# Recognition of a RimJ/RimL acetyltransferase by a helical minibinder

The target is a RimJ/RimL family protein N-acetyltransferase from Hyphomicrobiales. Its site combines a partly hydrophobic helical surface, flanked by arginines, with a loop near the C-terminus. A 68-residue minibinder meets this site with its second and third helices. All structures and binding outcomes here are computed, not measured.

Target sequence: MQEIVYENTPGLIAWAEAHILGVHFRPDAKAIGHARDGELTGVVVFDTFTTTDCLLAVASDGGHRFLSRAFIVHVFAYPFLQLGYKRVTSLISADNEPSIRLCSKIGFQREGTMRRASEKGEDLLVFGMLREECRWLRPSRKPARLAL

Starting binder: SEAERIEARLQELIREGGENVPSEVLDEARANLRDLKEAAEEGDEEMAEEKVIILHHMLRRIAELAAQ

Predicted structure:
């Protein structure tokens, strides 16, 4: 059975830190997890909150199958709809081709490069998504029906 | 139904402090509620669940704004 996990933030963060090399999240980080049959398969972590943006990082057990449409909606609904943020940012190592491809597929745009910014001295690519670009949350574009 | 519970909660929040909530936020919530009702009528369970997720997050924000 697949579940969306909001509880036990310290456990989710610890799992994410164990699955992303060289990452340490801030004490105020929040997380949303995906579990299958009681075992975590992925965690998305949000940290570095401003009033308009936060950083988003994805940890997985080795694949991206946990990124169902439902899970992706949970991930973006939190910053965009619950926090009312204008954008989200993802920093991805230039050596992490699978994550680069995933980020692009989900709808992030590349915005720049932070040279040697990782703890191992890797370049980090800057990806951003604006609230109005997030296709996962848009209402229907059908003509409005009269509410009679 | 879930749509009825969400609609009731939205109306309660509007009564409690709707004047404190930007109209565009309320309009978006109403649009997603319309989508939820349509998905339920069409039997599109996947879309209905997606809209429930969206609306629960929106209601949390509307509650916070209404209380300001």
């Amino acid at each position: 059975m697949q579940e969306i996990v909001y509880e036990n933030t310290p456990g989710l963060i610890a799992w994410a830190e164990a699955h992303i090399l060289g990452v340490h999240f801030r004490p105020d980080a929040k997380a949303i997890g995906h579990a299958r049959d009681g075992e975590l398969t992925g965690v998305v972590v949000f940290d570095t909150f401003t009033t308009t943006d936060c950083l988003l990082a994805v940890a997985s057990d080795g694949g991206h199958r946990f990124l169902s449409r439902a899970f992706i909606v949970h991930v973006f609904a939190y910053p965009f709809l619950q926090l009312g943020y204008k954008r989200v940012t993802s920093l991805i190592s230039a050596d992490n081709e699978p994550s680069i491809r995933l980020c692009s597929k989900i709808g992030f745009q590349r915005e720049g490069t932070m040279r040697r910014a990782s703890e191992k001295g890797e370049d980090l690519l800057v990806f951003g998504m604006l609230r109005e670009e997030c296709r996962w949350l848009r209402p229907s574009r059908k003509p409005a029906r009269l509410a009679l | 139904s879930e749509a009825e519970r969400i609609e009731a909660r939205l109306q309660e929040l509007i009564r409690e402090g709707g004047e404190n909530v930007p109209s565009e936020v309320l309009d978006e919530a109403r649009a997603n509620l319309r989508d939820l009702k349509e998905a339920a009528e069409e039997g599109d369970e996947e879309m209905a669940e997606e809209k429930v997720i969206i609306l629960h997050h929106m209601l949390r924000r509307i509650a916070e704004l209404a209380a300001q």

Each variant is made from the running best, initially the starting binder, and its mutations are carried forward only if predicted binding improves.

## The helical surface and its flanking arginines

Under I54M and R61N, predicted affinity for the target falls steeply. In the starting binder, Ile54 rests against target Val73, Leu81 and Leu137, while Arg61 lies along target Leu81, Gln82 and Gly84. The variant cannot be placed reliably, so its contacts are unknown. Disturbing two neighbours of target Leu81 at once may be the cause.

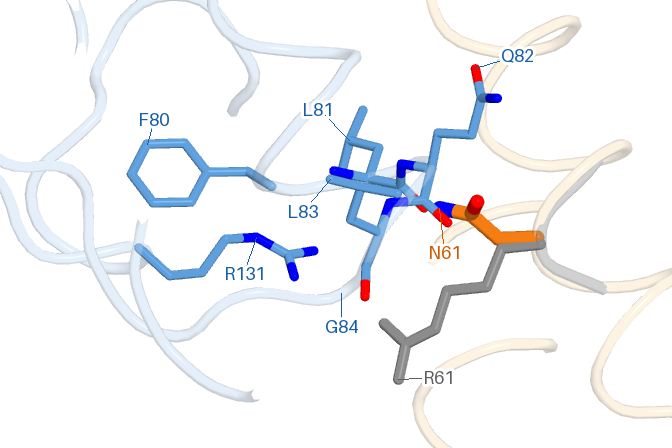
R61N, with the variant overlaid on the earlier pose, shows the old side chain in gray, the new in orange, and target residues including Leu81, Gln82 and Gly84 in blue. Dashes in these pictures mark polar contacts in a single prediction; the description keeps to bonds found in a majority of the models.

The E28T and E50R variant is predicted to bind less avidly than the running best. Binder Glu28 and Glu50 form salt bridges with target Arg131 and Arg69, respectively, and both are lost. Thr28 touches target Pro143 instead, while Arg50 still reaches target Val73 but sets a positive charge beside Arg69. Poorer charge pairing is a plausible explanation.

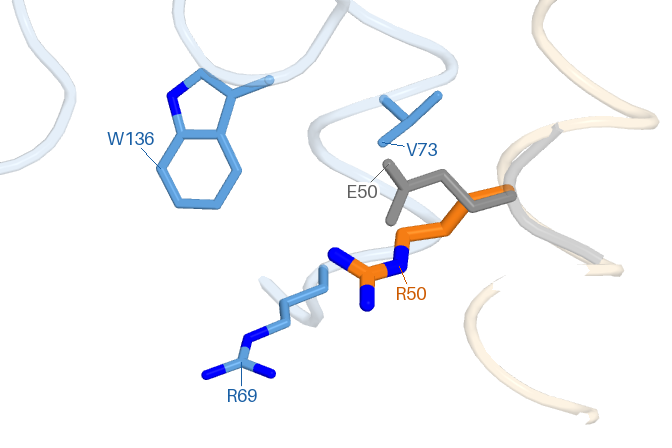
E50R is shown beside target Arg69, Val73 and Trp136.

If the binder is given E28W and R61W, it is expected to bind the target worse. Trp28 lies against target Leu81 and Arg131 but cannot form the glutamate's salt bridge. Trp61 covers the surface that Arg61 did and also contacts target Arg131, without the like charge. Added aromatic surface apparently does not make up for what the charged side chains provide.

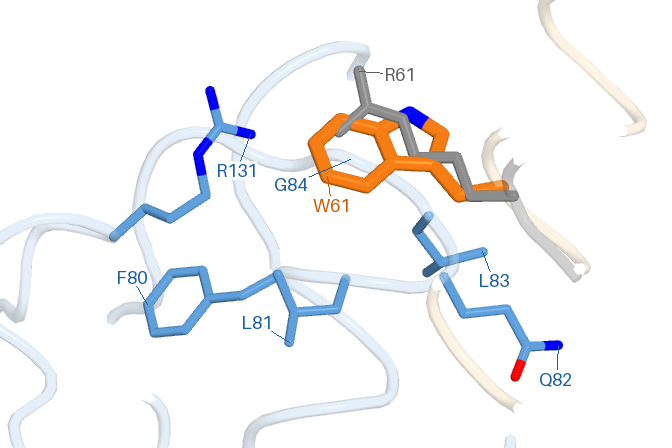
R61W is shown with target Leu81, Gln82, Gly84 and Arg131.

Per the model, combining D35Q with H57N probably lowers affinity sharply. Binder Asp35 ordinarily touches target Pro139 and hydrogen-bonds to the Ser140 backbone. Binder His57 hydrogen-bonds to target Tyr6 and Gln82 while resting on Ala77 and Tyr78. No dependable arrangement emerges for the variant, so the loss of the histidine ring is only one possible cause.

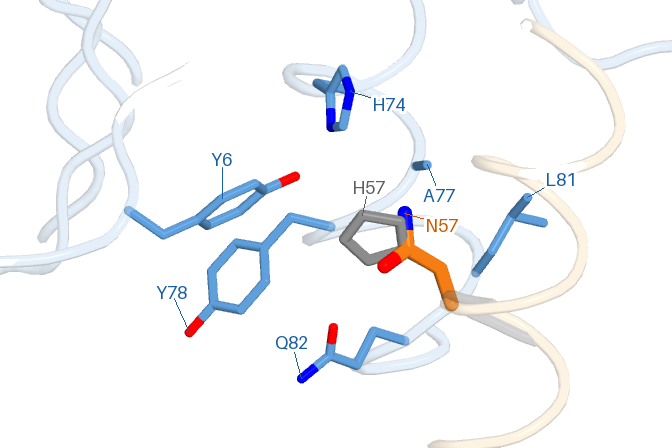
H57N is overlaid on the earlier pose, among target Tyr6, Ala77, Tyr78 and Gln82.

The binder bearing D35T and R60N is predicted to perform like the running best. Thr35 gives up the aspartate's backbone hydrogen bond and only grazes target Ser140 and Arg141. Asn60 keeps the arginine's contact with target Gln82 and adds a hydrogen bond to it. Either the changes offset each other or neither matters much, and they are not retained.

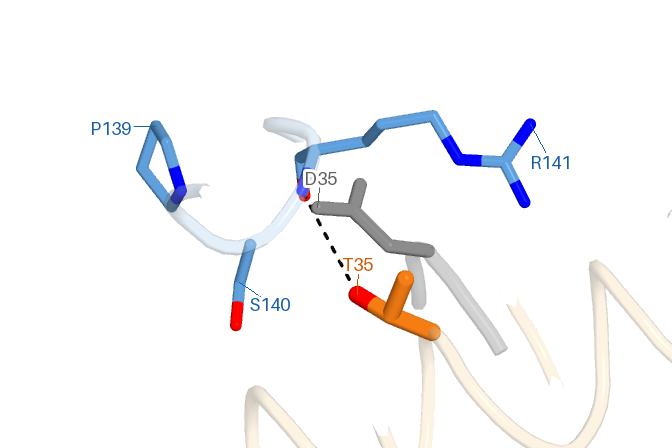
D35T is shown next to target Pro139, Ser140 and Arg141.

Under E28M and R60S, modelled affinity goes down. Met28 exchanges the salt bridge to target Arg131 for contact with Leu81. Ser60 still touches target Gln82, although binder His57 no longer leans on target Tyr6. As with tryptophan, a hydrophobic side chain at position 28 seems a poor substitute for the acid, though the serine may share responsibility.

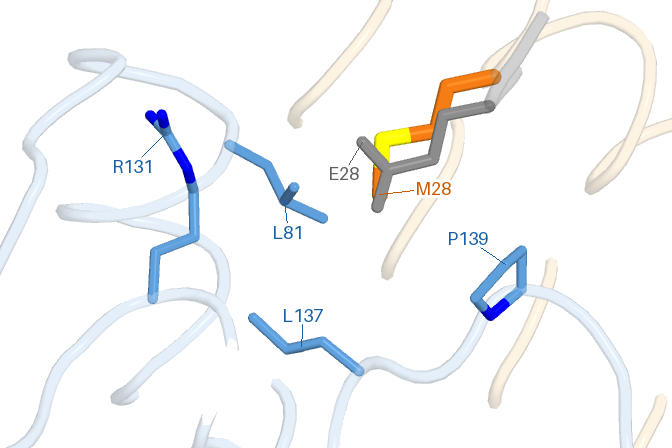
E28M is shown with target Leu81, Arg131, Leu137 and Pro139.

The E42D and R60Y variant is expected to bind about as well as the running best. Binder position 42, on helix 2, has no lasting contact with the target as either acid. Tyr60 lies against target Gln82 as the arginine does, which suggests that this contact does not require a positive charge.

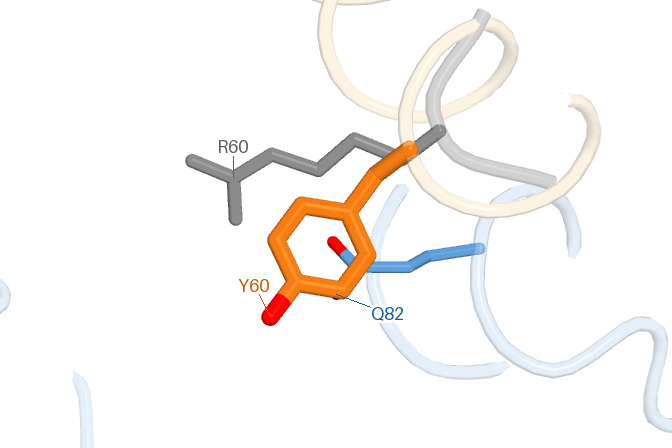
R60Y is shown beside target Gln82.

Given E28R and E50N, the binder is predicted to bind far worse. Arg28 loses the pairing with target Arg131 and merely brushes Arg138 and Pro139. Asn50 stays against target Val73 but has no charge to offer Arg69. Removing both acids again appears costly on this basic surface, and the starting binder remains the running best.

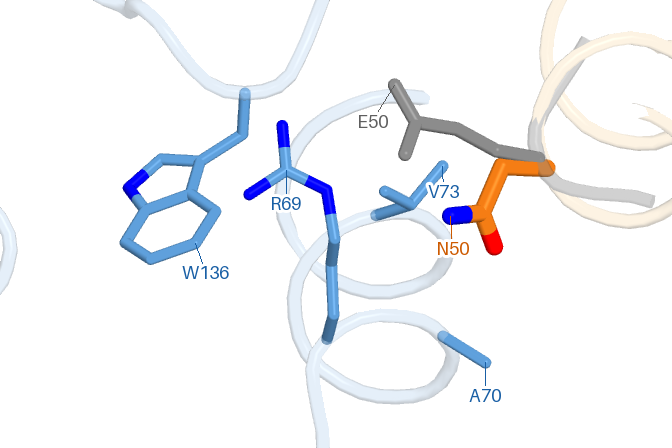
E50N is shown near target Arg69, Ala70, Val73 and Trp136.

## The loop backbone and the hydrophobic centre

Per the model, N32H with E42Q probably boosts affinity. Binder Asn32 only skims target Leu137 and Pro139, whereas His32 hydrogen-bonds to the Leu137 backbone and lies against Arg138 and Pro139. An imidazole offers a polar group and a flat face together, a useful combination for an exposed loop. Gln42 makes no persistent contact, so His32 is the likelier contributor, although it is not tested alone. Both mutations are carried forward.

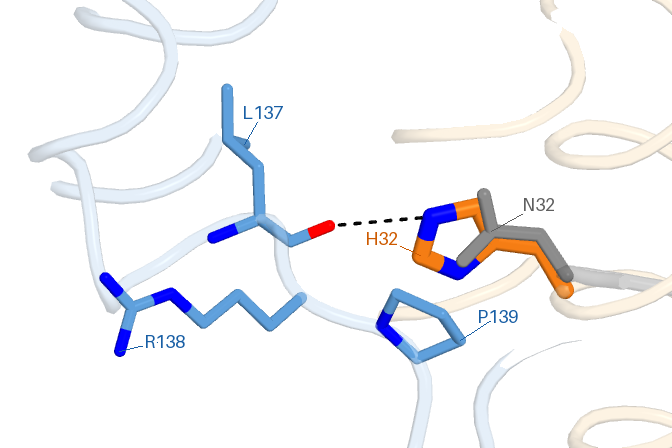
N32H is shown against target Leu137, Arg138 and Pro139.

The binder bearing I54V and M58H is predicted to fall far short of the new running best. Valine, one carbon smaller than isoleucine, still touches target Leu81 but no longer reaches Val73 or Leu137. His58 meets target Leu81 as the methionine does, but with a more polar group, and binder His32 loses contact with target Arg138. The hydrophobic centre probably needs fuller, nonpolar coverage.

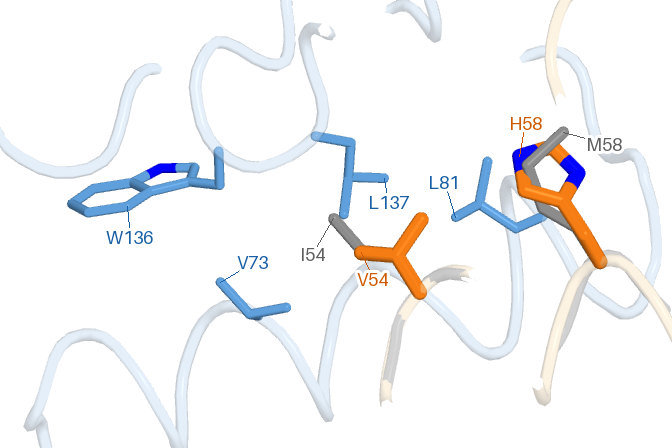
I54V and M58H are shown with target Val73, Leu81, Trp136 and Leu137.

## Along the binder's third helix

Under E50D and H57Y, computed affinity goes up. Asp50 preserves the salt bridge with target Arg69 while losing contact with Val73. Tyr57 trades the histidine's hydrogen bonds to target Tyr6 and Gln82 for one to His74, and its ring lies against target His74, Ala77, Tyr78 and Gln82. The larger ring may span this surface better, though the two effects cannot be separated. Both mutations join the running best.

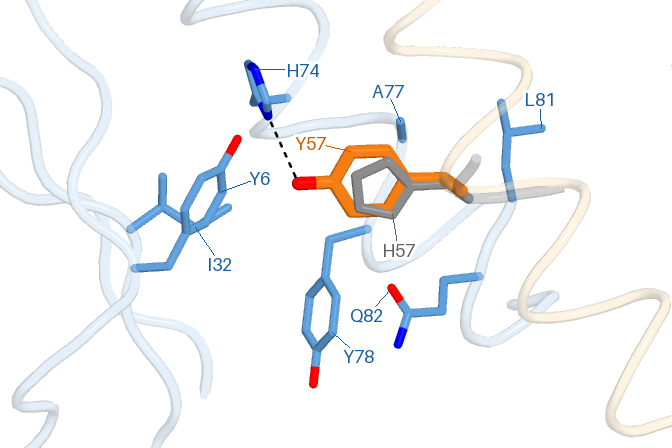
H57Y is shown among target Tyr6, His74, Ala77, Tyr78 and Gln82.

The Y57T and R61N variant is predicted to bind much less avidly than the running best. Thr57 touches target Ala77, Leu81 and Gln82 but leaves His74 and Tyr78. Where Arg61 stretches along target Leu81 to Gly84 and hydrogen-bonds to the Leu83 backbone, Asn61 reaches only Gln82, bonding to its backbone. Binder Arg60 also loses its contact with that glutamine. The shorter side chains probably leave too much of the site uncovered.

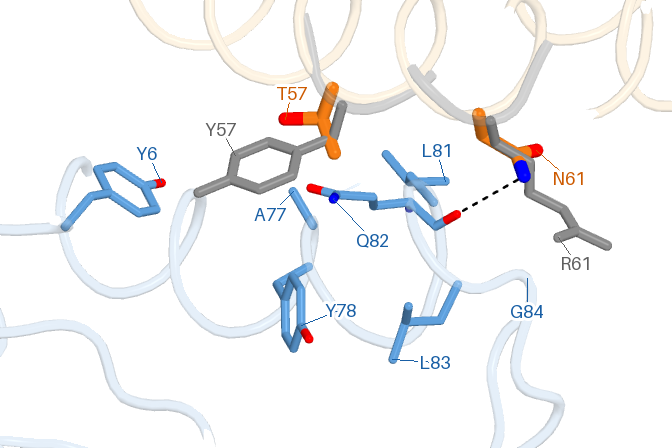
Y57T and R61N are shown with target Ala77, Tyr78, Leu81, Gln82 and Leu83.

If the binder is given D50E, I53V and E64K, it is expected to bind better. The restored Glu50 keeps the salt bridge to target Arg69 and regains Val73. Val53 touches only target His74, where isoleucine also meets Ala70 and Val73. Lys64 has no stable contact, in place of the glutamate's faint one with target Gln82. These contacts do not clearly explain the gain. All three mutations are kept.

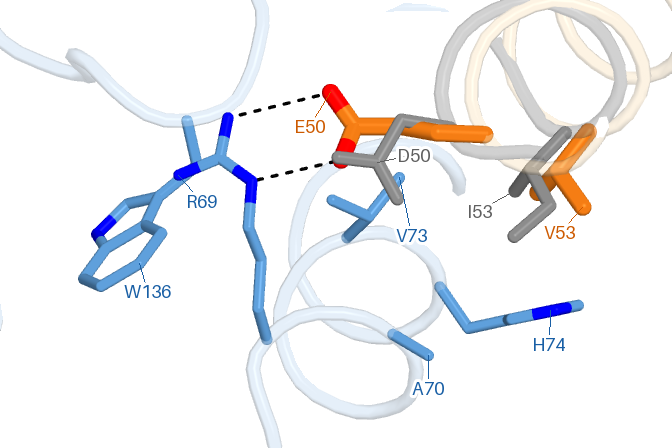
D50E and I53V are shown beside target Arg69, Ala70, Val73 and His74.

## The second helix and the basic loop

Per the model, E28I, R34K and R60M together probably lower affinity greatly. Ile28 loses the salt bridge to target Arg131 and finds no other partner. Lys34 remains near the like charge of target Arg141, without the arginine's packing there or its hydrogen bond to the target Lys142 backbone. Met60 touches target Gln82 but no longer hydrogen-bonds to it, and binder Tyr57 shifts from target His74 to Tyr6. Several polar losses probably add up.

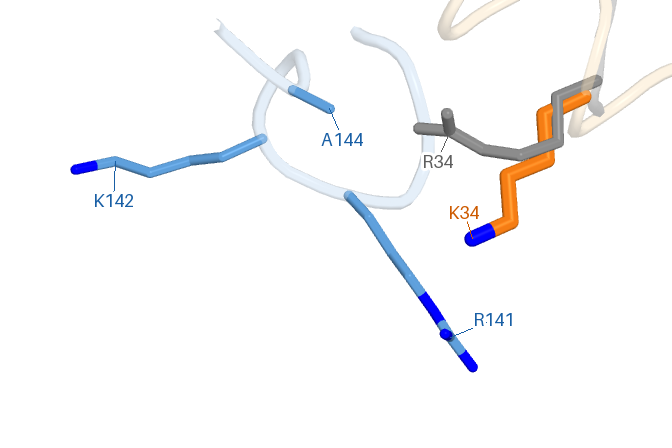
R34K is shown with target Arg141, Lys142 and Ala144.

The binder bearing H32V and D35W is expected to underperform the running best. Val32 makes none of the histidine's loop contacts, and Trp35 rests on target Pro139 without the aspartate's hold on Ser140. The hydrogen bonds from both positions to the target backbone disappear, as does packing of binder Asp27 on target Arg145 and of binder Ala31 on target Pro139. Hydrophobic bulk seems not to replace these polar attachments.

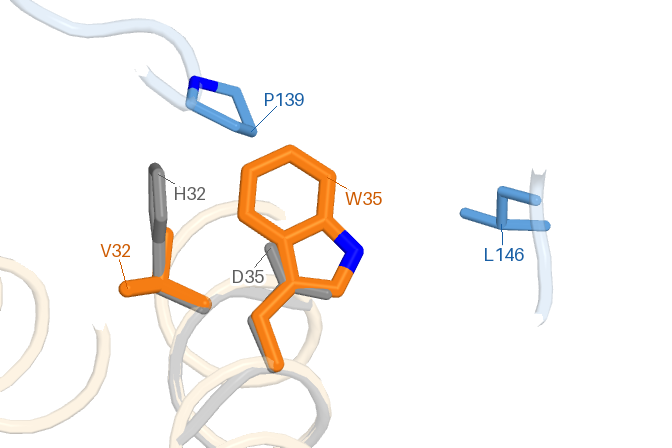
D35W and H32V are shown near target Pro139 and Leu146, with the old binder overlaid on the new pose.

## Around the target's Leu81 and the salt bridges

Under E28P and R61A, predicted affinity drops sharply. Pro28 forfeits the salt bridge with target Arg131, scarcely reaches Pro139, and may also strain the binder's second helix. Ala61 retains only a trace of the arginine's contact with target Leu81 and Gln82, and none with Gly84. Binder Tyr57 again leaves target His74 for Tyr6, suggesting that the disturbance spreads beyond the mutated positions.

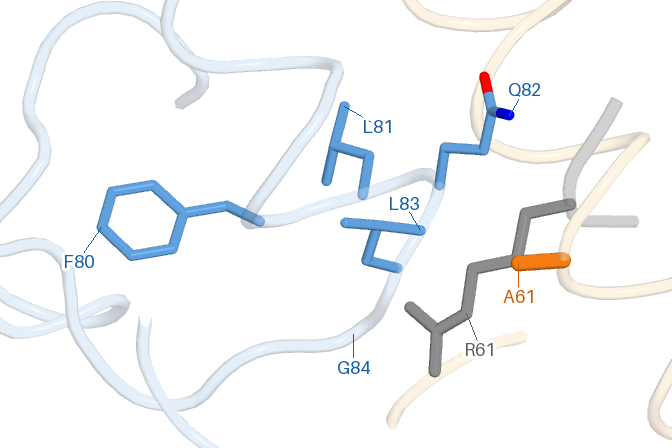
R61A is shown beside the target segment from Phe80 to Gly84.

The E50A and M58L variant is expected to bind far less avidly than the running best. Ala50 touches target Arg69 and Val73 but cannot form a salt bridge, and the branched Leu58 misses target Leu81, which the longer methionine reaches. Binder Ile54 also loses that leucine, and binder Tyr57 its hydrogen bond to target His74. New contacts around target Arg69, Ala70 and Val73 apparently fail to compensate.

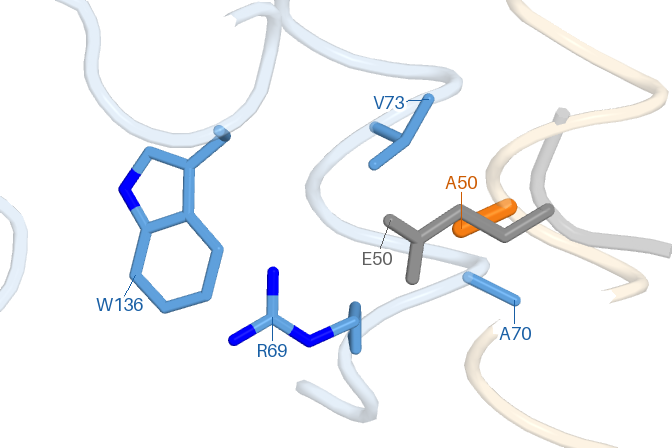
E50A is shown with target Arg69, Ala70, Val73 and Trp136.

## The interface as a whole

The best design is the one reached with D50E, I53V and E64K. It differs from the start by N32H, E42Q, I53V, H57Y and E64K, position 50 having returned to glutamate. It is predicted to bind far better than the starting binder, and its interface is modelled with confidence.

Final binder: SEAERIEARLQELIREGGENVPSEVLDEARAHLRDLKEAAEQGDEEMAEEKVVILHYMLRRIAKLAAQ

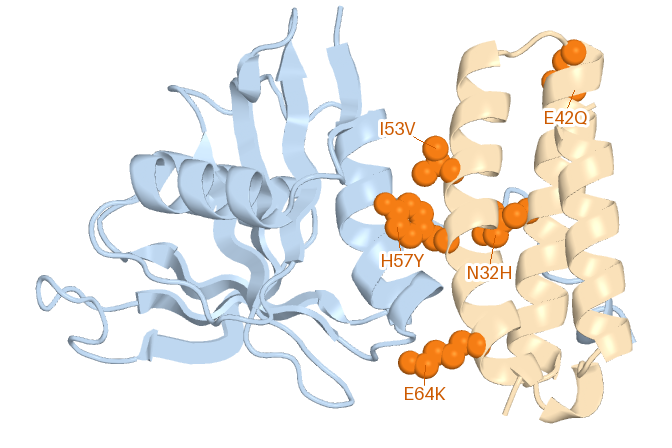
The final complex shows the target in pale blue and the binder in pale orange, with side chains that differ from the start as orange spheres.

The predictions favor a well-filled hydrophobic centre flanked by acids, although every variant combines mutations and individual roles are therefore inferred. On helix 3, binder Ile54 and Met58 supply nonpolar reach around target Leu81. A ring that can hydrogen-bond, here tyrosine, suits position 57 against target His74, Ala77 and Tyr78, and the long binder Arg61 covers the end of that target helix. Acids at positions 28 and 50 pair with target Arg131 and Arg69, with either glutamate or aspartate serving at 50.

On helix 2, the predictions favor polar side chains that engage the target loop's backbone, notably binder His32, alongside Arg34 and Asp35. Binder Asp27 and Glu38 add salt bridges to target Arg145 and Arg141, though neither is tested by mutation. Positions 42 and 60 appear more permissive, and threonine at 35 is tolerated when paired with Asn60. The changes to avoid are removing or reversing the charges at 28 and 50, shortening the side chains at 54, 57 or 61, replacing Met58 with a more polar or shorter-reaching residue, and trading salt bridges or backbone hydrogen bonds for hydrophobic bulk.